# Designing a nanobody against a DUF2914 protein

The target is a DUF2914 domain-containing protein from Reinekea: MKKSLAVLALALTSAFVMAEPEVSRHQFTSAVIDREPVDALTDAMNVNPIFYFTDLRGYEGTTVTHRWLFNGDAMAEVMFNVAGPRWRVYSTKRFQPEWDGEWVVEVVDEAGQVVSSDAILIQID

The starting nanobody, numbered sequentially along its chain, is: EVQLVESGGGLVQAGESLRLSCAASGSTSSISLYGWYRQPPGKQREGVAAISRRGRTIYAESVKGRFAISKANAKNTVYLQMNSLRPEDTAVYYCKVNRKGRIYWGQGTQVTVSS

Here is the predicted structure of the unmutated complex.
């Protein structure tokens, strides 16, 4: 009888329960320095460019997309290949005056599911 | 296609209030943002306040707590309530709208705050 095999199987099942995928931090910021956001913005007046930062946990081996929306239209999509169990990525956009208003960034997993989103109100001179 | 008319400017003493209006006419559907800007004497135009279609607001740090932006959707009109005015608020105030990626500006209204 293989009692050691049963113990090994239990250890493997524990590994599969360790973590649900999570976007543990998600924010707009005025800058990313040393792979960390310097602030968290819900609005921006005369801040250009603007960065969107996410701290991805449990997405290793998949792709994650930042989808930038203006008036419901996708204006940009930035895809990231996640190569670690904790993966920090950011995207950025430089705004023209005709793009002021409310923007949304959706975080989209490899299955096409929106797993997080944030909104920012932008006023550009 | 969009015409903007500002009104409500004038000469006031420091500490007094004014209310600016910006009436939009023409093709006003799909306006994504209404904004107030000002150009102080000898300076570049700067943002003051904005209100989105869904009513979210943003203010310049120098006016927070003193100015309030609002809109009357039925009238296509945006207001700027300016309280506790200071001499440094002296400027030409402009209304701006963004509609479908097109920028429209009003003619401006002068606000002068004497000490």
């Amino acid at each position: 009888m293989k009692k050691s095999l049963a113990v090994l199987a239990l250890a493997l099942t524990s590994a599969f329960v360790m973590a649900e995928p999570e976007v543990s931090r998600h924010q707009f910021t005025s800058a990313v320095i040393d792979r960390e956001p310097v602030d968290a913005l819900t609005d921006a007046m005369n801040v250009n460019p603007i960065f969107y930062f996410t701290d991805l946990r449990g997405y290793e081996g998949t792709t994650v997309t930042h989808r930038w929306l203006f008036n419901g239209d996708a204006m940009a999509e930035v895809m990231f290949n996640v190569a670690g169990p904790r993966w920090r990525v950011y995207s950025t956009k430089r705004f023209q005056p005709e793009w002021d208003g409310e923007w949304v960034v959706e975080v989209v997993d490899e299955a096409g599911q929106v797993v997080s989103s944030d909104a920012i109100l932008i006023q550009i001179d | 296609e969009v015409q903007l008319v500002e009104s409500g400017g004038g000469l006031v003493q420091a500490g007094e209030s004014l209310r600016l209006s910006c009436a939009a006419s023409g093709s006003t559907s799909s306006i994504s943002l209404y904004g107030w800007y000002r150009q102080p004497p000898g300076k570049q135009r700067e943002g003051v306040a904005a209100i989105s279609r869904r009513g979210r607001t943003i203010y310049a740090e120098s006016v927070k707590g003193r100015f309030a932006i609002s809109k009357a959707n039925a009238k296509n009109t945006v207001y700027l309530q300016m309280n506790s005015l200071r001499p440094e608020d002296t400027a030409v105030y402009y209304c701006k709208v963004n509609r479908k990626g097109r920028i429209y500006w009003g003619q401006g209204t002068q606000v002068t705050v004497s000490s």

All structures and effects on binding here are computed, not measured, and reflect how a structure prediction model judges the interface.

## 1. Position 101

In the binder's CDR3, Gly101 only grazes the target's Glu98. What happens on changing glycine 101 to tryptophan?

Result: Predicted binding is stronger, and this mutant becomes the baseline. The new ring rests against the target's Phe70, Met75 and Trp99, probably covering a hydrophobic patch that glycine cannot reach.

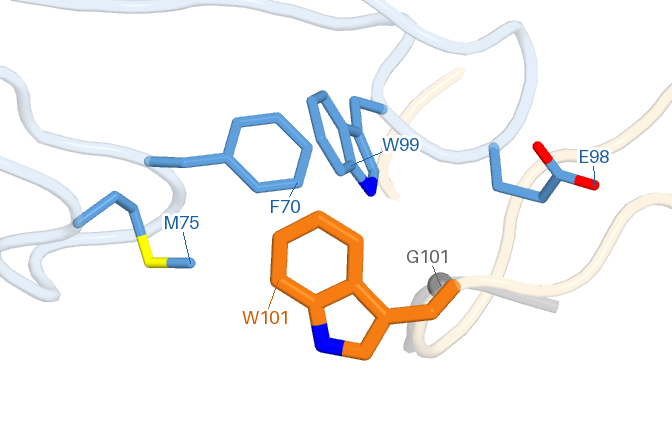
Glycine 101 to tryptophan near target Phe70, Met75, Glu98 and Trp99, with the old side chain gray, the new one orange and target residues blue. Dashes in these pictures mark polar contacts in a single prediction; the text counts only contacts that most of the models share.

## 2. Positions 50 and 96

The binder's Ala50 (CDR2) brushes target Leu121 and Gln123, while its Lys96 (CDR3) forms a salt bridge with target Asp100. How does alanine 50 to asparagine fare alongside lysine 96 to tyrosine?

Result: Predicted affinity is far lower, with no reliable placement of the binder. Tyrosine cannot form the salt bridge and asparagine may crowd the target, so either could be responsible.

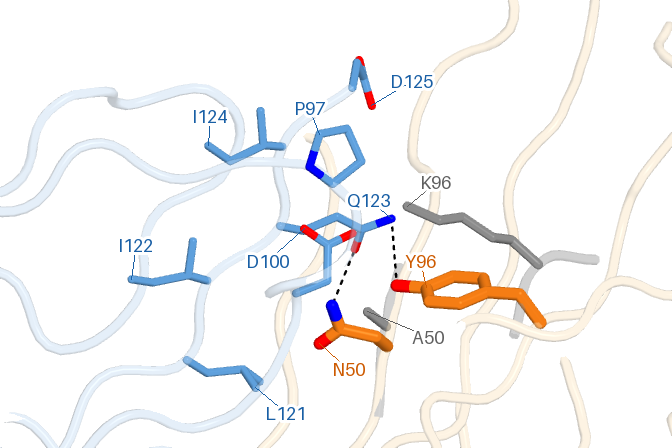
Alanine 50 to asparagine and lysine 96 to tyrosine, near target Asp100, Leu121 and Gln123.

## 3. Position 57

Thr57 in CDR2 has only a glancing contact with target Leu121. Does threonine 57 to valine matter?

Result: The replacement is predicted to be neutral and is not kept. Valine has a similar shape and the same faint contact, suggesting that the hydroxyl contributes little.

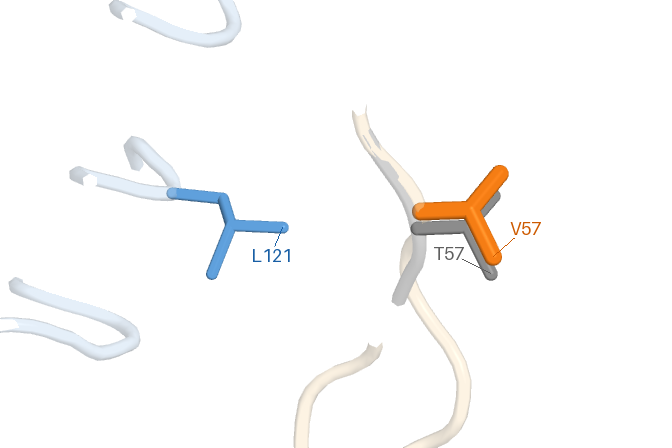
Threonine 57 to valine beside target Leu121.

## 4. Positions 33 and 35

In CDR1, Leu33 lies against target Asp100 and Gly101, and Gly35 just reaches target Gln123. What follows from leucine 33 to histidine with glycine 35 to tyrosine?

Result: The mutant is far inferior by the score, and its binding position is uncertain. Histidine adds polarity, and tyrosine adds bulk where there may be no room. Their effects cannot be separated.

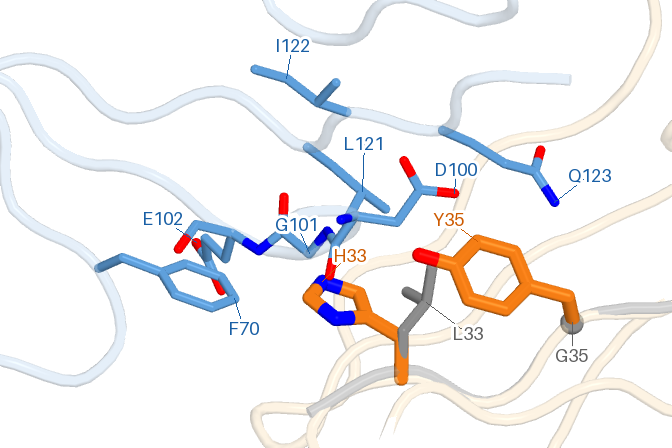
Leucine 33 to histidine and glycine 35 to tyrosine, overlaid on the baseline pose near target Asp100, Gly101 and Gln123.

## 5. Positions 58 and 101

Ile58 in CDR2 contacts target Asp43, Ala44, Met45 and Leu121, and the binder's Trp101 covers the patch around target Phe70. What do isoleucine 58 to alanine and tryptophan 101 to phenylalanine do together?

Result: Predicted affinity is about the same, so the baseline stays. Alanine loses Ala44 and Met45, while phenylalanine holds the patch and also meets target Glu98. Both replacements may be harmless, or they may offset each other.

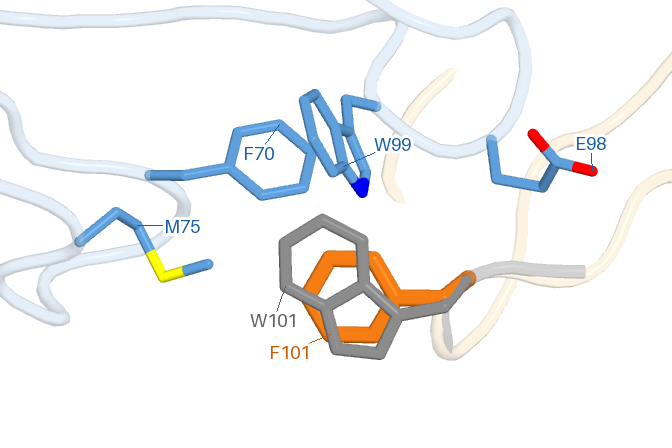
Tryptophan 101 to phenylalanine near target Phe70, Met75, Glu98 and Trp99.

## 6. Position 101

The binder's Trp101 still sits against target Phe70, Met75 and Trp99. How does tryptophan 101 to histidine compare?

Result: Predicted binding is weaker. Histidine touches the same residues and even adds a hydrogen bond to Trp99, although binder Tyr37 loses one to target Gln123. A small polar ring probably suits this greasy patch less well.

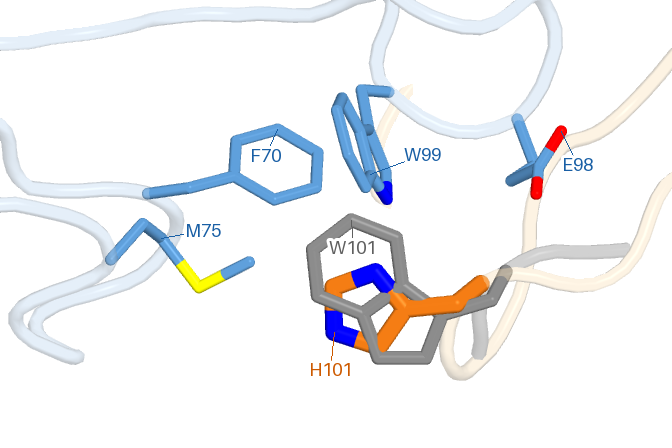
Tryptophan 101 to histidine near target Phe70, Met75 and Trp99.

## 7. Positions 33 and 58

The binder's Leu33 meets target Asp100 and Gly101, and its Ile58 meets target Asp43, Ala44, Met45 and Leu121. What comes of leucine 33 to phenylalanine plus isoleucine 58 to valine?

Result: The pair is predicted to be beneficial, and both enter the baseline. Phenylalanine extends its reach to target Leu121 and Gln123, while valine keeps isoleucine's partners. Binder Ser32 and the backbone of binder Trp36 gain hydrogen bonds to target Asn71 and Gln123, respectively. A snugger fit is plausible, but neither replacement can be credited alone.

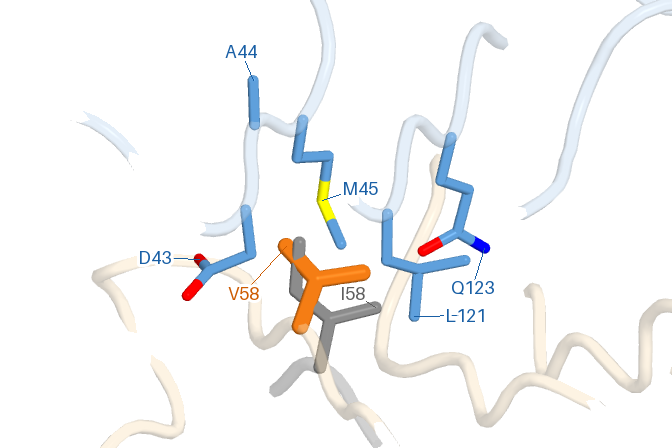
Isoleucine 58 to valine near target Asp43, Ala44, Met45 and Leu121.

## 8. Positions 33 and 35

The binder's Phe33 now spans target Asp100, Gly101, Leu121 and Gln123, and its Gly35 skims Gln123. What is the effect of phenylalanine 33 to tryptophan with glycine 35 to alanine?

Result: Predicted affinity is much lower, and no convincing complex emerges. Both residues grow, so one or both may overfill the space.

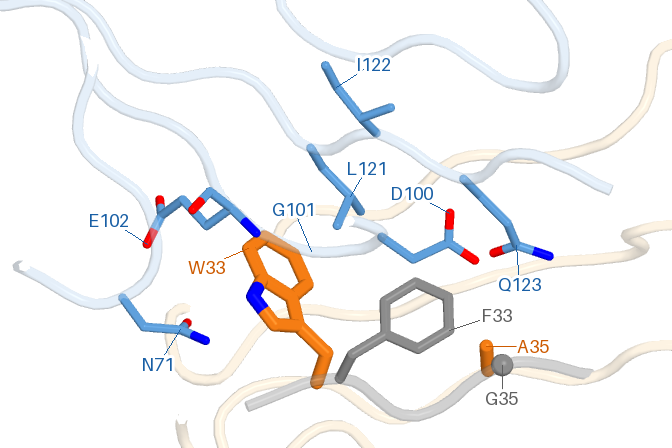
Phenylalanine 33 to tryptophan and glycine 35 to alanine, near target Asp100, Gly101, Leu121 and Gln123.

## 9. Positions 52 and 56

In CDR2, Ser52 hydrogen-bonds to target Glu102 and touches Leu121. Its neighbour Arg56 forms a salt bridge with Glu102 and lies along target Ala119, Ile120 and Leu121. How do serine 52 to arginine and arginine 56 to valine perform?

Result: They are predicted to be strongly deleterious, leaving the binder without a dependable pose. The region keeps its net charge, which suggests that the position and size of the side chains matter too.

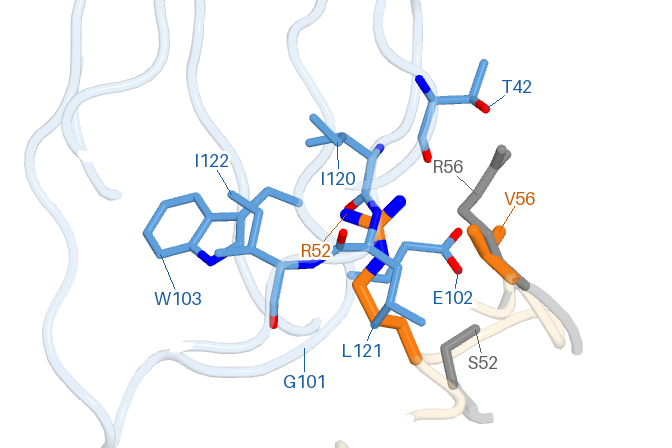
Serine 52 to arginine and arginine 56 to valine, overlaid on the baseline pose near target Glu102, Ile120 and Leu121.

## 10. Position 58

The binder's Val58 rests on target Asp43, Ala44, Met45 and Leu121. What does valine 58 to methionine bring?

Result: The mutant is level by the score, so valine stays. Methionine also reaches target Ile122 and Gln123, but the hydrogen bonds from binder Ser32 and Trp36 disappear. Gains and losses may cancel.

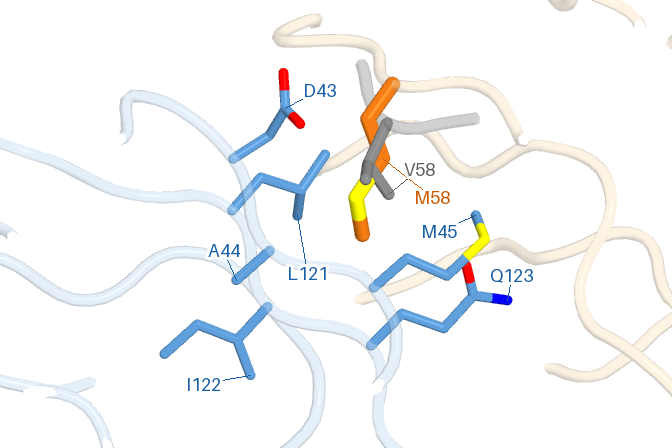
Valine 58 to methionine near target Met45, Leu121, Ile122 and Gln123.

## 11. Position 50

The binder's Ala50 sits against target Gln123. What happens with alanine 50 to histidine?

Result: Predicted binding is far weaker, and the docking becomes unreliable. This lone replacement shows that the position is sensitive, probably because a larger, more polar side chain disturbs the close fit around Gln123.

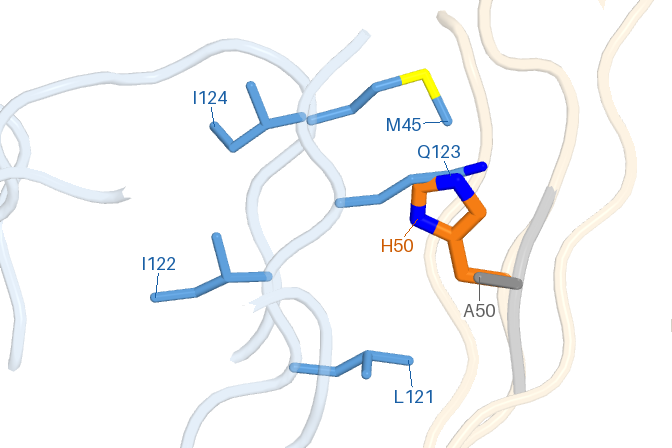
Alanine 50 to histidine, overlaid on the baseline pose near target Met45, Leu121 and Gln123.

## 12. Positions 32 and 52

The binder's Ser32 (CDR1) hydrogen-bonds to target Asn71, as its Ser52 does to target Glu102. How does serine 32 to phenylalanine fare with serine 52 to arginine?

Result: This mutant is greatly inferior by the score and has no well-defined binding mode. Both hydroxyls give way to bulky groups. Arg52 also appears in mutant 9, making it a suspect, though it is not tested alone.

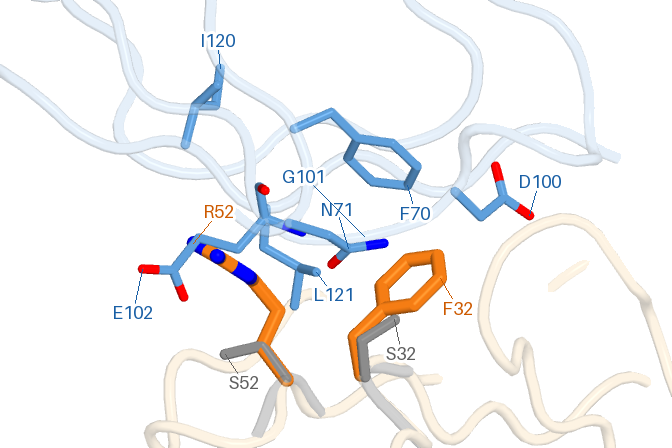
Serine 32 to phenylalanine and serine 52 to arginine, overlaid on the baseline pose near target Asn71 and Glu102.

## 13. Positions 52 and 96

The binder's Ser52 bonds to target Glu102, while its Lys96 pairs with target Asp100 and hydrogen-bonds to the Pro97 backbone. What about serine 52 to methionine with lysine 96 to tyrosine?

Result: Predicted affinity is far lower, and the binder cannot be placed with confidence. Two acidic target residues each lose a partner, and either loss might be enough.

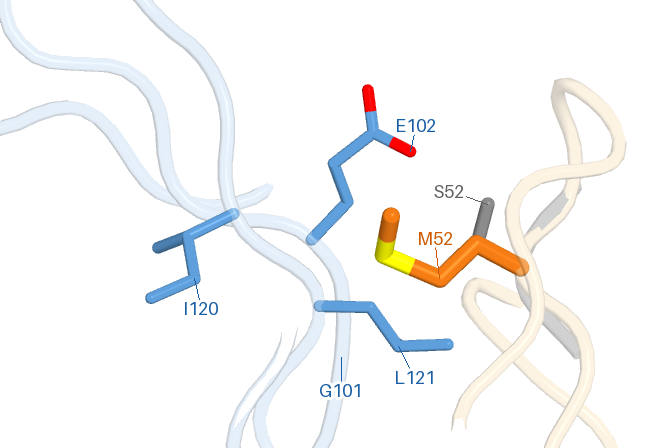
Serine 52 to methionine, overlaid on the baseline pose near target Glu102 and Leu121.

## 14. Positions 56 and 98

The binder's Arg56 pairs with target Glu102 and lines Ala119 to Leu121. In CDR3, Asn98 hydrogen-bonds to the target backbone at Pro97, Glu98 and Asp100. What do arginine 56 to tyrosine and asparagine 98 to serine change?

Result: Predicted binding is much weaker. Tyrosine touches Glu102 and Leu121 but makes no salt bridge, and the shorter serine hardly reaches the target's loop. Both losses of polar contact may contribute.

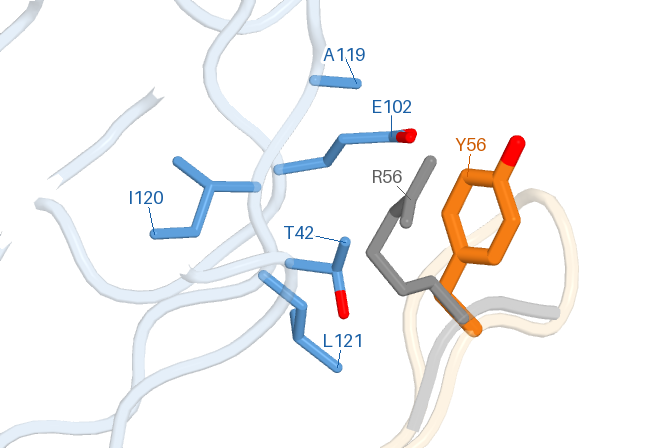
Arginine 56 to tyrosine near target Glu102, Ala119, Ile120 and Leu121.

## 15. Position 52

The binder's Ser52 nestles against target Glu102 and Leu121, hydrogen-bonding to the glutamate. How does serine 52 to isoleucine do by itself?

Result: It is predicted to be severely deleterious, with no trustworthy pose. Arginine, methionine and isoleucine are all larger than serine and lack its hydroxyl, so this site probably needs a small hydrogen-bonding residue.

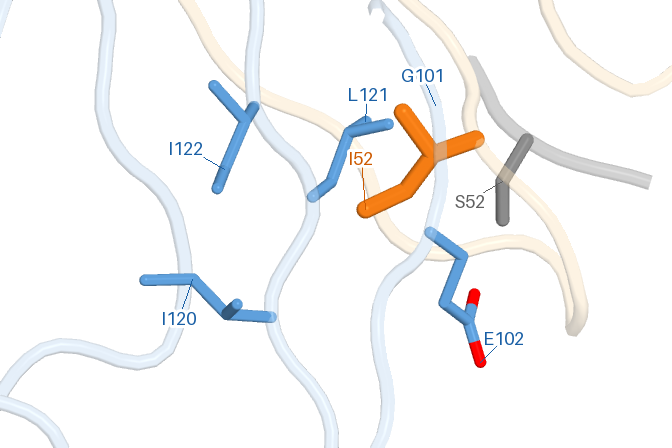
Serine 52 to isoleucine, overlaid on the baseline pose near target Glu102 and Leu121.

## 16. Positions 32 and 33

The binder's Ser32 bonds to target Asn71, and its Phe33 covers target Asp100, Gly101, Leu121 and Gln123. What follows from serine 32 to alanine with phenylalanine 33 to glycine?

Result: The mutant is far inferior by the score. Alanine merely brushes Asn71, and glycine makes no lasting contact. Removing the ring likely leaves a gap, although the lost hydrogen bond may also count.

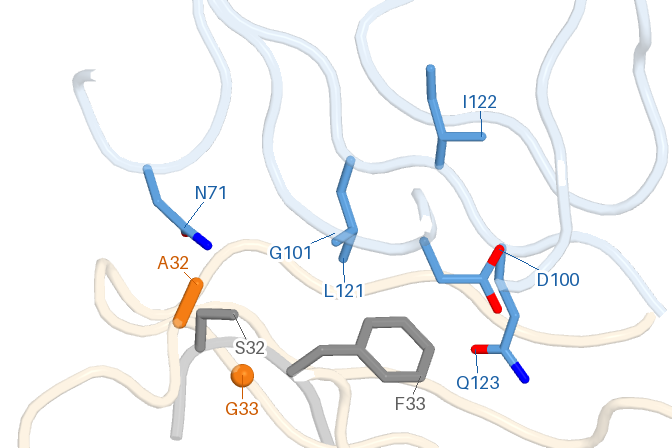
Serine 32 to alanine and phenylalanine 33 to glycine, near target Asn71, Asp100, Gly101, Leu121 and Gln123.

## 17. Positions 53 and 101

Arg53 in CDR2 has no consistent contact with the target, while the binder's Trp101 lies on target Phe70, Met75 and Trp99. How do arginine 53 to serine and tryptophan 101 to phenylalanine fare?

Result: Predicted affinity is higher, and both join the baseline. Serine likewise makes no lasting contact, and phenylalanine keeps the same partners. The contacts do not explain the gain or reveal which replacement supplies it.

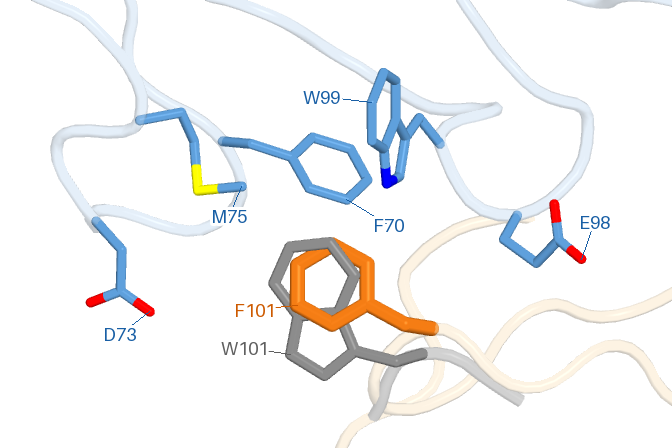
Tryptophan 101 to phenylalanine near target Phe70, Met75 and Trp99.

## 18. Positions 50 and 56

The binder's Ala50 touches target Gln123, and its Arg56 pairs with target Glu102 while lining Ala119 to Leu121. What comes of alanine 50 to tyrosine with arginine 56 to methionine?

Result: Predicted binding is far weaker. Tyrosine reaches target Met45 and hydrogen-bonds to Gln123, while methionine keeps arginine's packing without the salt bridge. Binder Trp36 loses its backbone bond to Gln123, and binder Tyr37 trades bonds to target Asp100 and Ile124 for one to Gln123. The larger residue may disturb this network, and the missing charge may add to the cost.

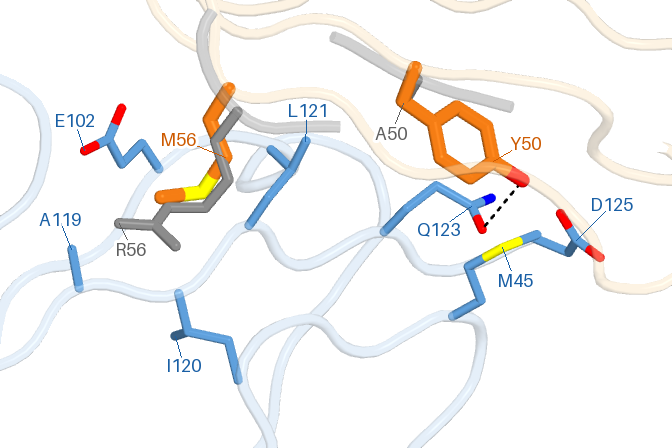
Alanine 50 to tyrosine and arginine 56 to methionine, near target Met45, Glu102, Leu121 and Gln123.

## 19. Positions 32 and 51

In the current baseline, Ser32 only skims target Phe70 and Asn71, and Ile51 (CDR2) grazes target Leu121. Does serine 32 to glycine with isoleucine 51 to threonine make a difference?

Result: The pair is predicted to be neutral and is not adopted. Glycine lightly touches target Asn71 and Gly101, and threonine still grazes Leu121, suggesting that neither side chain contributes much to this interface.

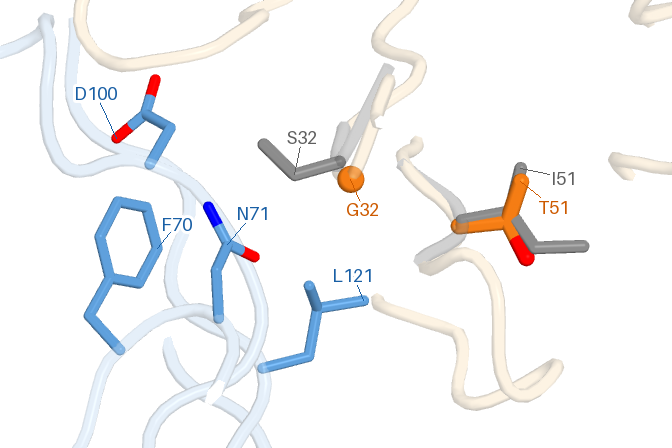
Serine 32 to glycine and isoleucine 51 to threonine, near target Phe70, Asn71 and Leu121.

## The final design

The best design overall is mutant 17: EVQLVESGGGLVQAGESLRLSCAASGSTSSISFYGWYRQPPGKQREGVAAISSRGRTVYAESVKGRFAISKANAKNTVYLQMNSLRPEDTAVYYCKVNRKFRIYWGQGTQVTVSS

It differs from the start by Phe33, Ser53, Val58 and Phe101. Its predicted binding is far stronger than the starting nanobody's, and its interface is modelled with confidence.

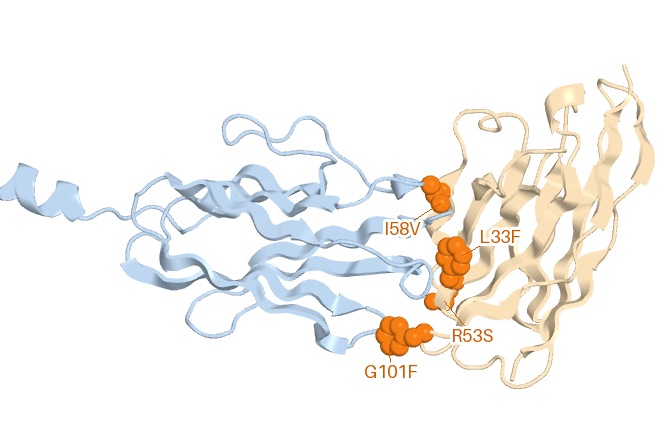
The final complex, with the target pale blue, the binder pale orange and side chains that differ from the start as orange spheres.

## What this target wants

The predictions favor a nonpolar aromatic ring at binder position 101, covering target Phe70, Met75 and Trp99. They also favor phenylalanine at 33, across target Asp100, Gly101, Leu121 and Gln123. Position 58, beside target Met45, appears to accept hydrophobic side chains of several sizes.

The favored designs give the target's acids polar partners. Binder Ser52, Arg54 and Arg56 meet Glu102, binder Lys96 pairs with Asp100, and binder Asn98 holds the neighbouring loop backbone. Framework residues Trp36, Tyr37 and Gly47 add hydrogen bonds along target Gln123 to Asp125.

The clearest things to avoid, by the predictions, are bulk at binder positions 50 and 52 and glycine or histidine at 101. Enlarging Gly35, stripping the ring from Phe33, or replacing Arg56, Lys96 or Asn98 also looks risky, although each is tested only alongside another replacement.